The target is a transcriptional regulator protein, or possibly one domain of it: MHDAPSKPEGLRERKRRLTFQRIADVGMKSFLAKGYQETTLDEIAAAAGISRRTFFYYFKSKNEILLAHQRGYIEALKTSVLESASAGRPLEIVHQALRKLIERVQTSQLLAVARLLRQSDALRVRTRSDYLGLEQAVYESLCELFPAMDRDELRLISMISVSPLRLAVNKWLQEDGQHPLMGYLEDALRKFRTAV

The starting design is an 86-residue minibinder: SEEKEREVKRIERLIAFLRRYIEEFKEDLKENKKLYKKMDEAGDDSDDAISIMKQILESIALVKKQIGDRKQGIELLKKMKAEVES

Structure prediction before any mutation:
Amino acid sequence: MHDAPSKPEGLRERKRRLTFQRIADVGMKSFLAKGYQETTLDEIAAAAGISRRTFFYYFKSKNEILLAHQRGYIEALKTSVLESASAGRPLEIVHQALRKLIERVQTSQLLAVARLLRQSDALRVRTRSDYLGLEQAVYESLCELFPAMDRDELRLISMISVSPLRLAVNKWLQEDGQHPLMGYLEDALRKFRTAV
Amino acid sequence: SEEKEREVKRIERLIAFLRRYIEEFKEDLKENKKLYKKMDEAGDDSDDAISIMKQILESIALVKKQIGDRKQGIELLKKMKAEVES
């Protein structure tokens, strides 16, 4: 046995994560093409090339595909914060990480998802909790980067540093994506620096 | 001094910012609780409805925690302001 089993746990976990993400992406694409209510689990499974039984191994409902989409942004921000450590001070690290997050976003898809979530009050509830998850992700990442820094100060930084993203996305959505999202973010970051 | 006055004003703006956030979260709590109650009374037992209702409960808990954290942030800022003023 030349390939020792010590890798299969990592490899199996990676394959499961990649399969989970692929099914979520197919499901989201189906929602955007047909509508949330009109898309069935069988259609998502077929489009992903899996059985209904395999689908339920990964997702209990259509709503969990939307939850996976949300978790994707949280994980992307964590990665971006850790990648931005060279920016120096915690606030500058977060603001650089927000830019990196926005560079990775396909804005036409983000706008389509926002329209999908507005189809009902139940789906709309996500938008606020998305930002709270992002704030927690920033806090956890900053604690990792600055283990000696006071935790209350890092919590305060995380609370205030994510707000420019919320303001930028909200204004961008209100204006129906008329201009590039990065421009809205840069404007919000600029206003934040003069106010704080 | 002018520098002390600028720092006090900056801290006051941060406190006001956090208070505004808390008020927005309080409105979210009211709306989420009303939505949860409406869905619970409707009795929809589908997997999708159950999943959405669980998400609303998780959001309520997270928002309550974030209100508490922001109140603690305000208390920290008040202490910082007092030190600058002394």

Two binder helices lie across a mostly helical site. At one end, the target offers polar groups at Tyr36, Ser61 and Asn63. Further along come the target's hydrophobic Val125, Leu132, Leu156, Met159 and Ile160, among its charged Arg128, Glu135, Asp152, Arg155 and Arg166.

All the structures and binding effects here come from computation, not measurement. Each variant mutates the baseline, the best binder so far, and its mutations carry forward only if it does better.

The first variant changes phenylalanine 17 to methionine, serine 59 to threonine and arginine 70 to tryptophan. Phe17 rests against target Ile160 and Ser163, Ser59 grazes target Ser129, and Arg70 lies against target Met159 while forming a salt bridge with target Glu135. The modelled interface holds level. Met17 keeps only the Ile160 contact, and Thr59 stays marginal. Trp70 covers target Leu132 and Met159 and hydrogen-bonds to Glu135, perhaps making up for the lost salt bridge.

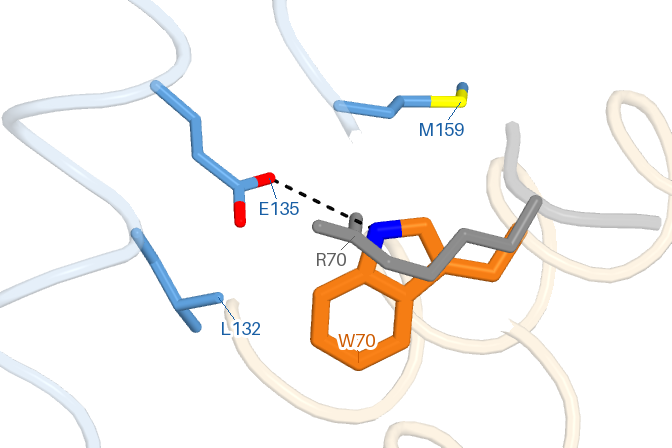
Arginine 70 (gray) to tryptophan (orange), with target Leu132, Glu135 and Met159 in blue. Throughout, dashed lines are the polar contacts of just the one model drawn; the description keeps to bonds found in a majority of the models.

Lysine 30 to glutamate reverses a charge at a position with no lasting target contact. Predicted binding is essentially unchanged. Glu30 finds no partner on the target either, which probably explains the indifference.

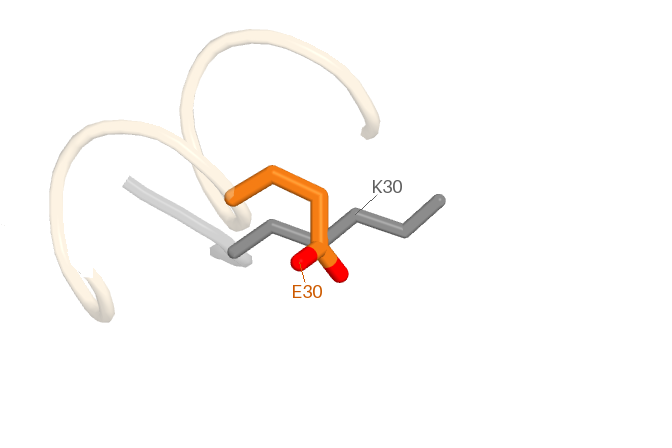
Lysine 30 to glutamate, with no target residue near enough to draw.

Next come phenylalanine 17 to histidine, leucine 35 to tryptophan and aspartate 48 to tyrosine. Phe17 meets target Ile160 and Ser163, and Leu35 meets target Asp121 and Ala122. Asp48 hydrogen-bonds to the target's Tyr36 and Asn63 backbone. This variant underperforms in silico. His17 touches target Ile160 and Phe192 and bonds to Ser163, but Trp35 loses Ala122. Tyr48 still leans on Tyr36 without the aspartate's hydrogen bonds, and binder Ser51 loses its bond to Asn63. Damage to that polar network may contribute, though no single mutation can be blamed.

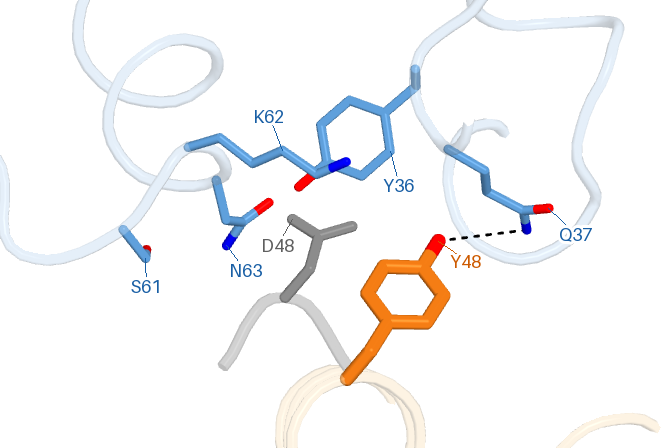
Aspartate 48 to tyrosine, with target Tyr36, Gln37, Ser61, Lys62 and Asn63.

Another variant combines arginine 13 to histidine, glutamine 55 to asparagine and leucine 76 to phenylalanine. Arg13 hydrogen-bonds to the backbone of target Ala195, Gln55 touches target Leu67 and bonds to target Arg126, and Leu76 sits against target Asp152. The computed result is roughly a tie. The shorter His13 and Asn55 hardly reach the target, while Phe76 spreads over its Asp152, Glu153 and Leu156. Added packing may offset the missing hydrogen bonds.

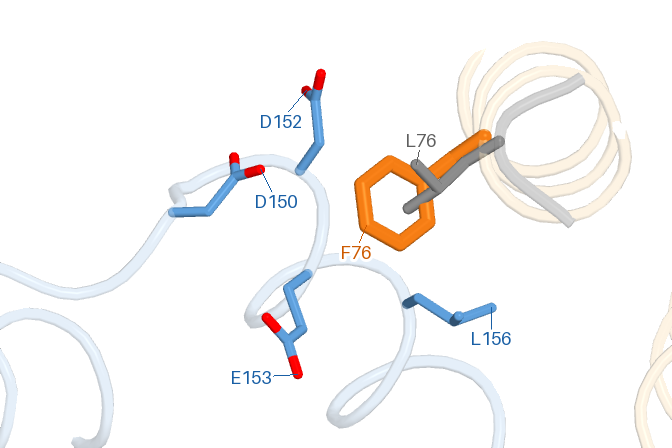
Leucine 76 to phenylalanine, with target Asp150, Asp152, Glu153 and Leu156.

Serine 59 to glutamate replaces a small residue that only brushes target Ser129. It is expected neither to help nor to hurt. Glu59 lands near the like charge of target Asp130, while binder Leu35 picks up target Val125. Any repulsion seems mild or compensated.

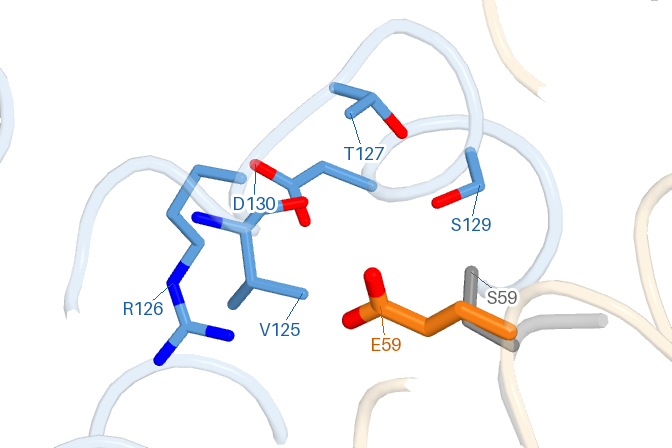
Serine 59 to glutamate, with target Val125, Arg126, Ser129 and Asp130.

Serine 59 to asparagine puts a neutral amide at the same glancing contact with target Ser129. The variant keeps pace with the baseline in silico. Asn59 settles against Ser129 and hydrogen-bonds to it, binder Glu31 pairs with target Arg128, and binder Leu35 reaches target Val125. These additions bring no evident reward, possibly because the polar groups give up equally good bonds to water.

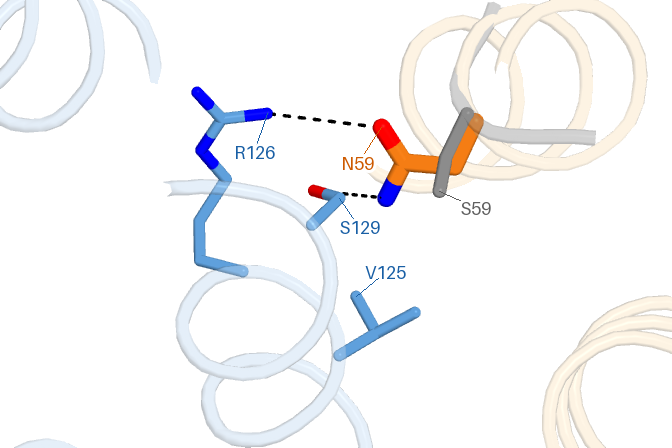
Serine 59 to asparagine, with target Val125, Arg126 and Ser129.

Leucine 18 to valine, glutamine 55 to serine and glutamine 66 to methionine arrive together. Leu18 skims target Leu156 and Ile160, Gln55 engages target Leu67 and Arg126, and Gln66 lies against target Leu132. Little changes in predicted binding. Val18 remains peripheral, Ser55 hydrogen-bonds to target Asn63 instead, and Met66 keeps Leu132. Binder Leu76 gains target Leu156 as binder Phe17 loses target Ile160, so the exchanges plausibly cancel.

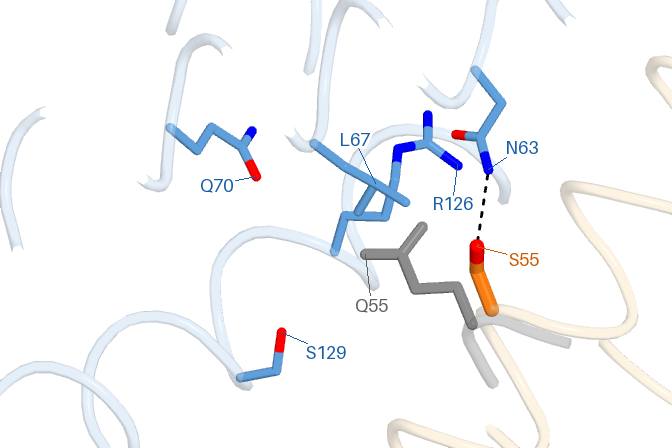
Glutamine 55 to serine, with target Asn63, Leu67, Gln70, Arg126 and Ser129.

The next pairing is arginine 13 to valine and leucine 35 to phenylalanine. Arg13 bonds to the target's Ala195 backbone, and Leu35 touches its Asp121 and Ala122. In silico, the pair makes no real difference. Val13 makes a nonpolar contact with Ala195, and Phe35 extends to target Val125 while keeping the leucine's partners. Position 35 appears to have room for a phenyl ring without needing one.

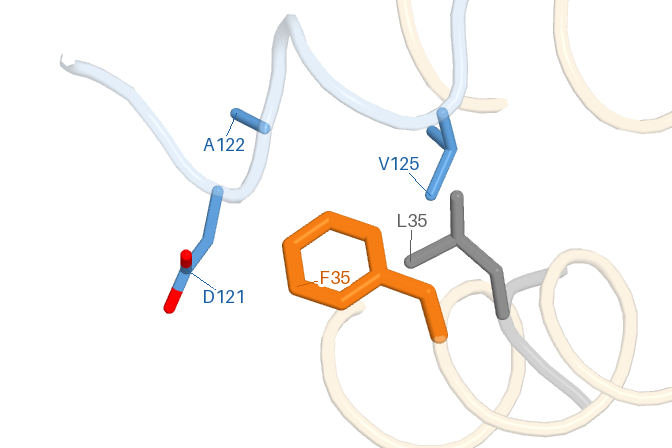
Leucine 35 to phenylalanine, with target Asp121, Ala122 and Val125.

Arginine 13 to methionine, on its own, replaces the side chain that hydrogen-bonds to target Ala195. The modelled interface is about as good as before. Met13 rests against Ala195, and binder Glu31 gains a salt bridge with target Arg128. Together with the histidine and valine variants, this suggests that the backbone bond is dispensable.

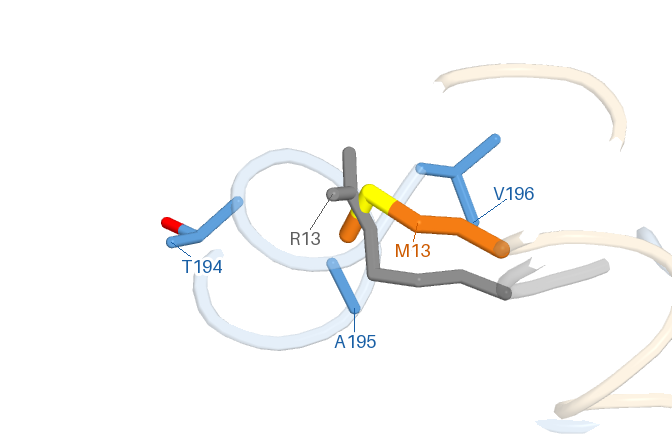
Arginine 13 to methionine, with target Thr194, Ala195 and Val196.

Aspartate 48 to proline alters the residue bonded to target Tyr36 and Asn63. Predicted binding stays about where it was. Pro48 has no persistent target contact, and binder Ser51 loses its bond to Asn63. The contacts do not explain this tolerance, which cautions against blaming the earlier Tyr48 variant's decline on lost hydrogen bonds alone.

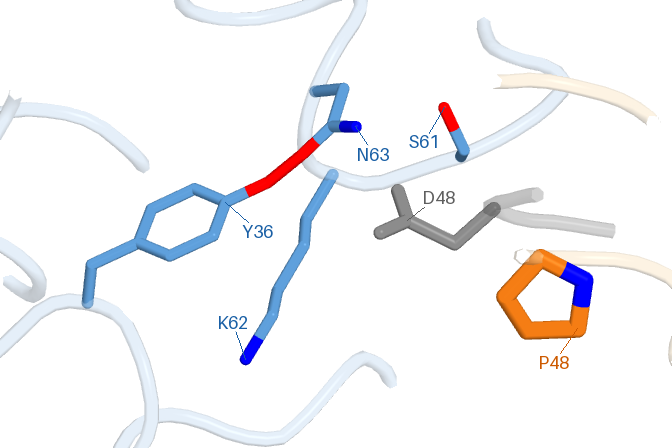
Aspartate 48 to proline, with target Tyr36, Ser61, Lys62 and Asn63.

Isoleucine 52 to methionine comes with lysine 65 to aspartate. Ile52 touches target Asn63 and Ala122, while Lys65 holds a positive charge near target Arg155. The combination is computed to be neutral. Met52 reaches target Tyr36, Asn63 and Leu123, and Asp65 makes no stable contact. The like-charge pairing disappears but no salt bridge replaces it, perhaps because aspartate is too short.

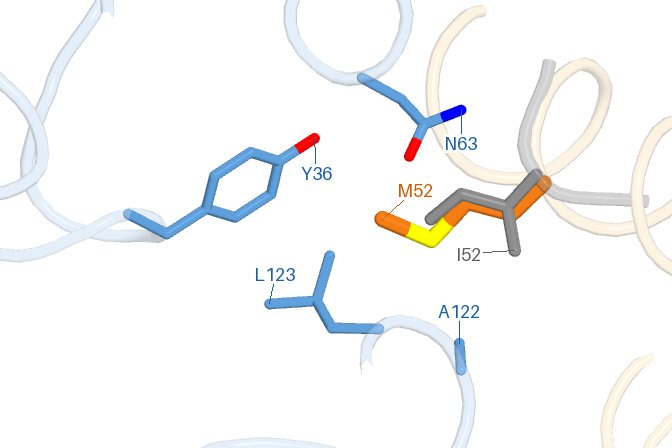
Isoleucine 52 to methionine, with target Tyr36, Asn63, Ala122 and Leu123.

Arginine 70 to alanine trims the side chain that pairs with target Glu135 and lies along target Met159. The modelled interface improves, and this variant becomes the baseline. Ala70 itself scarcely reaches Met159, but binder Tyr21 leaves target Arg166 to settle against Glu135 and Met159, and binder Leu18 closes on target Leu156. The likely reason is space: a small residue lets its neighbors fit the target more closely. That would also explain why bulky tryptophan brought no gain here.

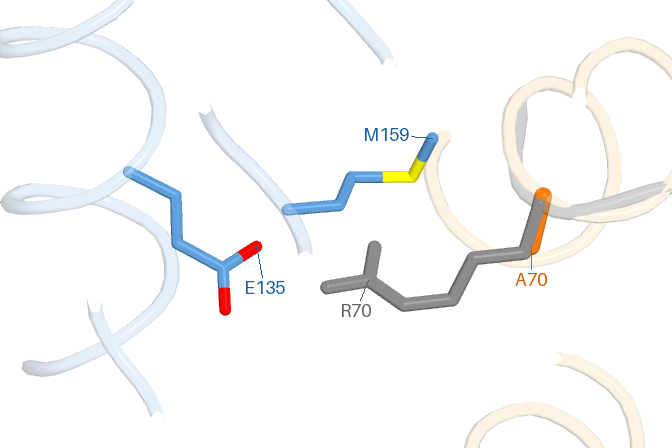
Arginine 70 to alanine, with target Glu135 and Met159.

With Ala70 in place, aspartate 47 to glutamate lengthens a residue in light contact with target Phe56, Lys60 and Ser61. The prediction hardly moves. Glu47 only skims Lys60 and Ser61, so the extra reach seems to find nothing useful. Elsewhere, binder Arg13 loses its bond to target Ala195.

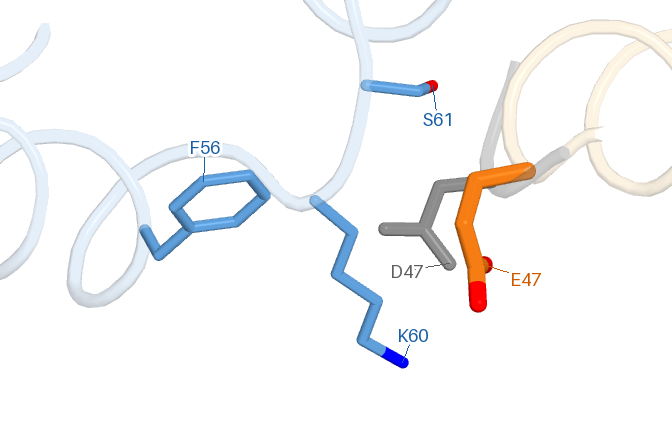
Aspartate 47 to glutamate, with target Phe56, Lys60 and Ser61.

The following variant takes phenylalanine 17 to tyrosine, phenylalanine 25 to glycine and methionine 80 to isoleucine. Phe17 contacts target Ile160 and Ser163, Phe25 contacts target Leu132, and Met80 has no regular target partner. It performs much like the baseline in silico. Tyr17 keeps the ring's contacts and adds a hydrogen bond to Ser163, Gly25 gives up Leu132, and Ile80 stays out of the interface. A gain at one position could be masking a loss at another.

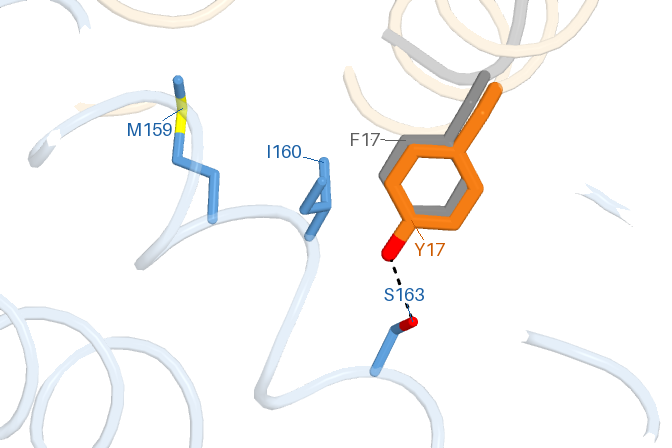
Phenylalanine 17 to tyrosine, with target Met159, Ile160 and Ser163.

Glutamine 66 to serine is paired with leucine 76 to asparagine. In this baseline, Gln66 touches target Leu132 and hydrogen-bonds to target Glu135, while Leu76 abuts target Asp152. The pair is expected to help, and both mutations carry forward. Ser66 keeps Leu132 and hydrogen-bonds to target Arg155, and Asn76 hydrogen-bonds to Asp152. An amide probably suits that carboxylate better than a hydrocarbon does, though either mutation could account for the gain.

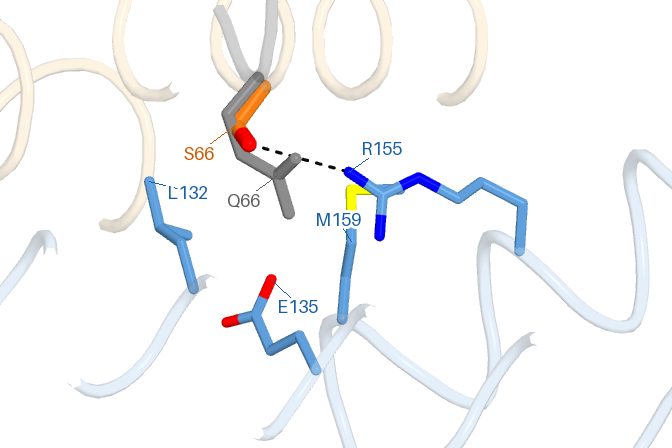
Glutamine 66 to serine, with target Leu132, Glu135, Arg155 and Met159.

Arginine 13 to methionine returns, now with serine 66 to lysine. Arg13 bonds to target Ala195, and Ser66 contacts target Leu132 and Arg155. The modelled interface deteriorates. Met13 rests against Ala195, while Lys66 keeps Leu132 but bonds to target Gln136 in place of Arg155. Since Met13 alone was neutral on the earlier baseline, suspicion falls on the lysine, whose positive charge may sit poorly near that arginine.

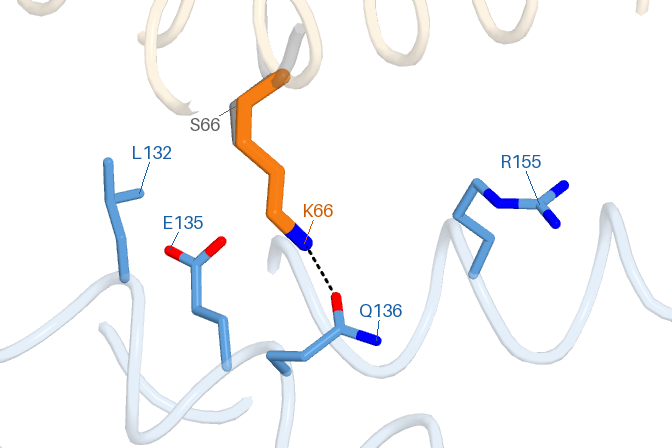
Serine 66 to lysine, with target Leu132, Glu135, Gln136 and Arg155.

Leucine 18 to glutamate is combined with glutamate 24 to leucine. Leu18 sits against target Leu156, while Glu24 touches target Arg128 and forms a salt bridge with target Arg166. In silico, this variant underperforms by a wide margin. Glu18 now presses a charge against hydrophobic Leu156, and Leu24 loses touch with the target. Binder Asp28 takes over the Arg166 pairing, but binder Arg13, Ser59 and Asp69 lose their bonds to target Ala195, Ser129 and Arg155, respectively. Both mutations look chemically mismatched, and their shares of the damage cannot be separated.

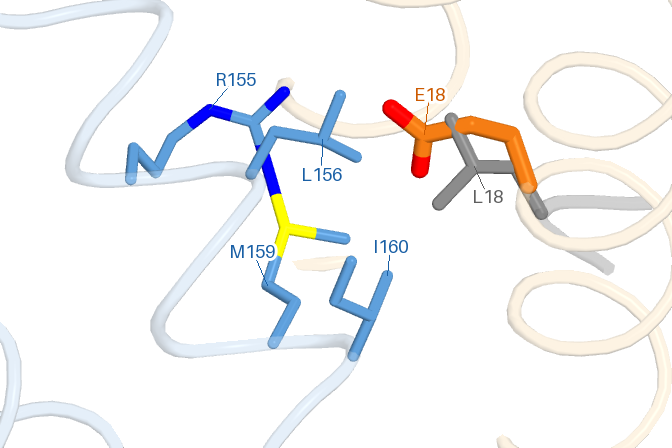
Leucine 18 to glutamate, with target Arg155, Leu156, Met159 and Ile160.

Another set changes phenylalanine 25 to leucine, aspartate 28 to serine and valine 63 to isoleucine. Phe25 touches target Arg128 and Leu132, with Asp28 also meeting the former and Val63 the latter. The variant outperforms the baseline in silico, and all three mutations are kept. Each new residue has the same partners as the old one, so the contacts offer no clear explanation. A subtly better fit around Arg128 and Leu132 is one possibility.

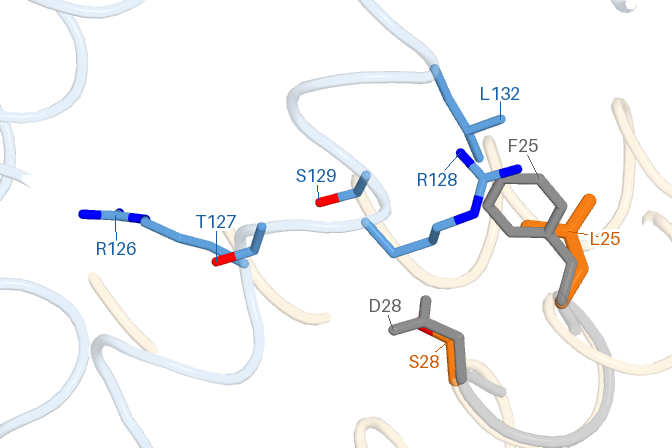
Phenylalanine 25 to leucine and aspartate 28 to serine, with target Arg126, Arg128, Ser129 and Leu132.

That variant is the best overall, and its modelled interface is a confident prediction that far outperforms the start. It carries Leu25, Ser28, Ile63, Ser66, Ala70 and Asn76: SEEKEREVKRIERLIAFLRRYIEELKESLKENKKLYKKMDEAGDDSDDAISIMKQILESIALIKKSIGDAKQGIENLKKMKAEVES

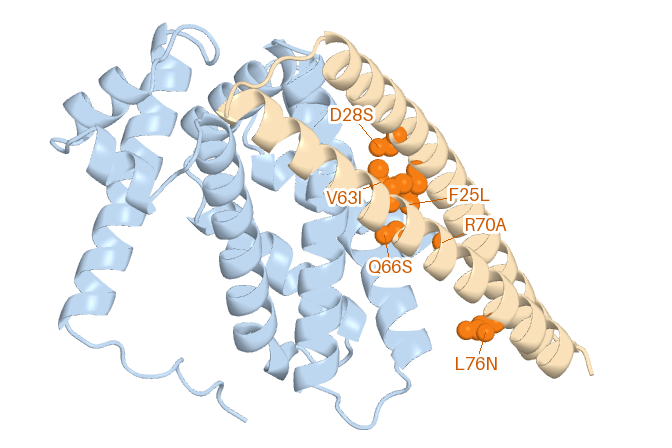
The final complex, with the target pale blue, the binder pale orange and the mutated side chains as orange spheres.

The predictions favor a binder that covers this target's hydrophobic surface without crowding it. Binder Leu25, Leu62 and Ile63 gather around target Leu132, binder Phe17 covers target Ile160, and binder Leu18 meets target Leu156. The clearest preference is for a small residue at position 70, which appears to let binder Tyr21 reach target Glu135 and Met159.

Around that core, the favored side chains are polar. Binder Glu24 and Asp69 supply acids for target Arg166 and Arg155, and a serine at 66 does well alongside an asparagine at 76 that faces target Asp152. Binder Asp48, Ser51 and Gln55 hydrogen-bond to the polar end of the site, although positions 48 and 55 tolerate some substitution, as do 13, 30, 47 and 59.

The combinations to avoid are a charge at 18 with loss of the acid at 24, lysine at 66 with methionine at 13, and histidine at 17 with bulky aromatics at 35 and 48. Across these variants, the predictions tend to favor side chains of fitting size and chemistry over larger ones that simply touch more of the target.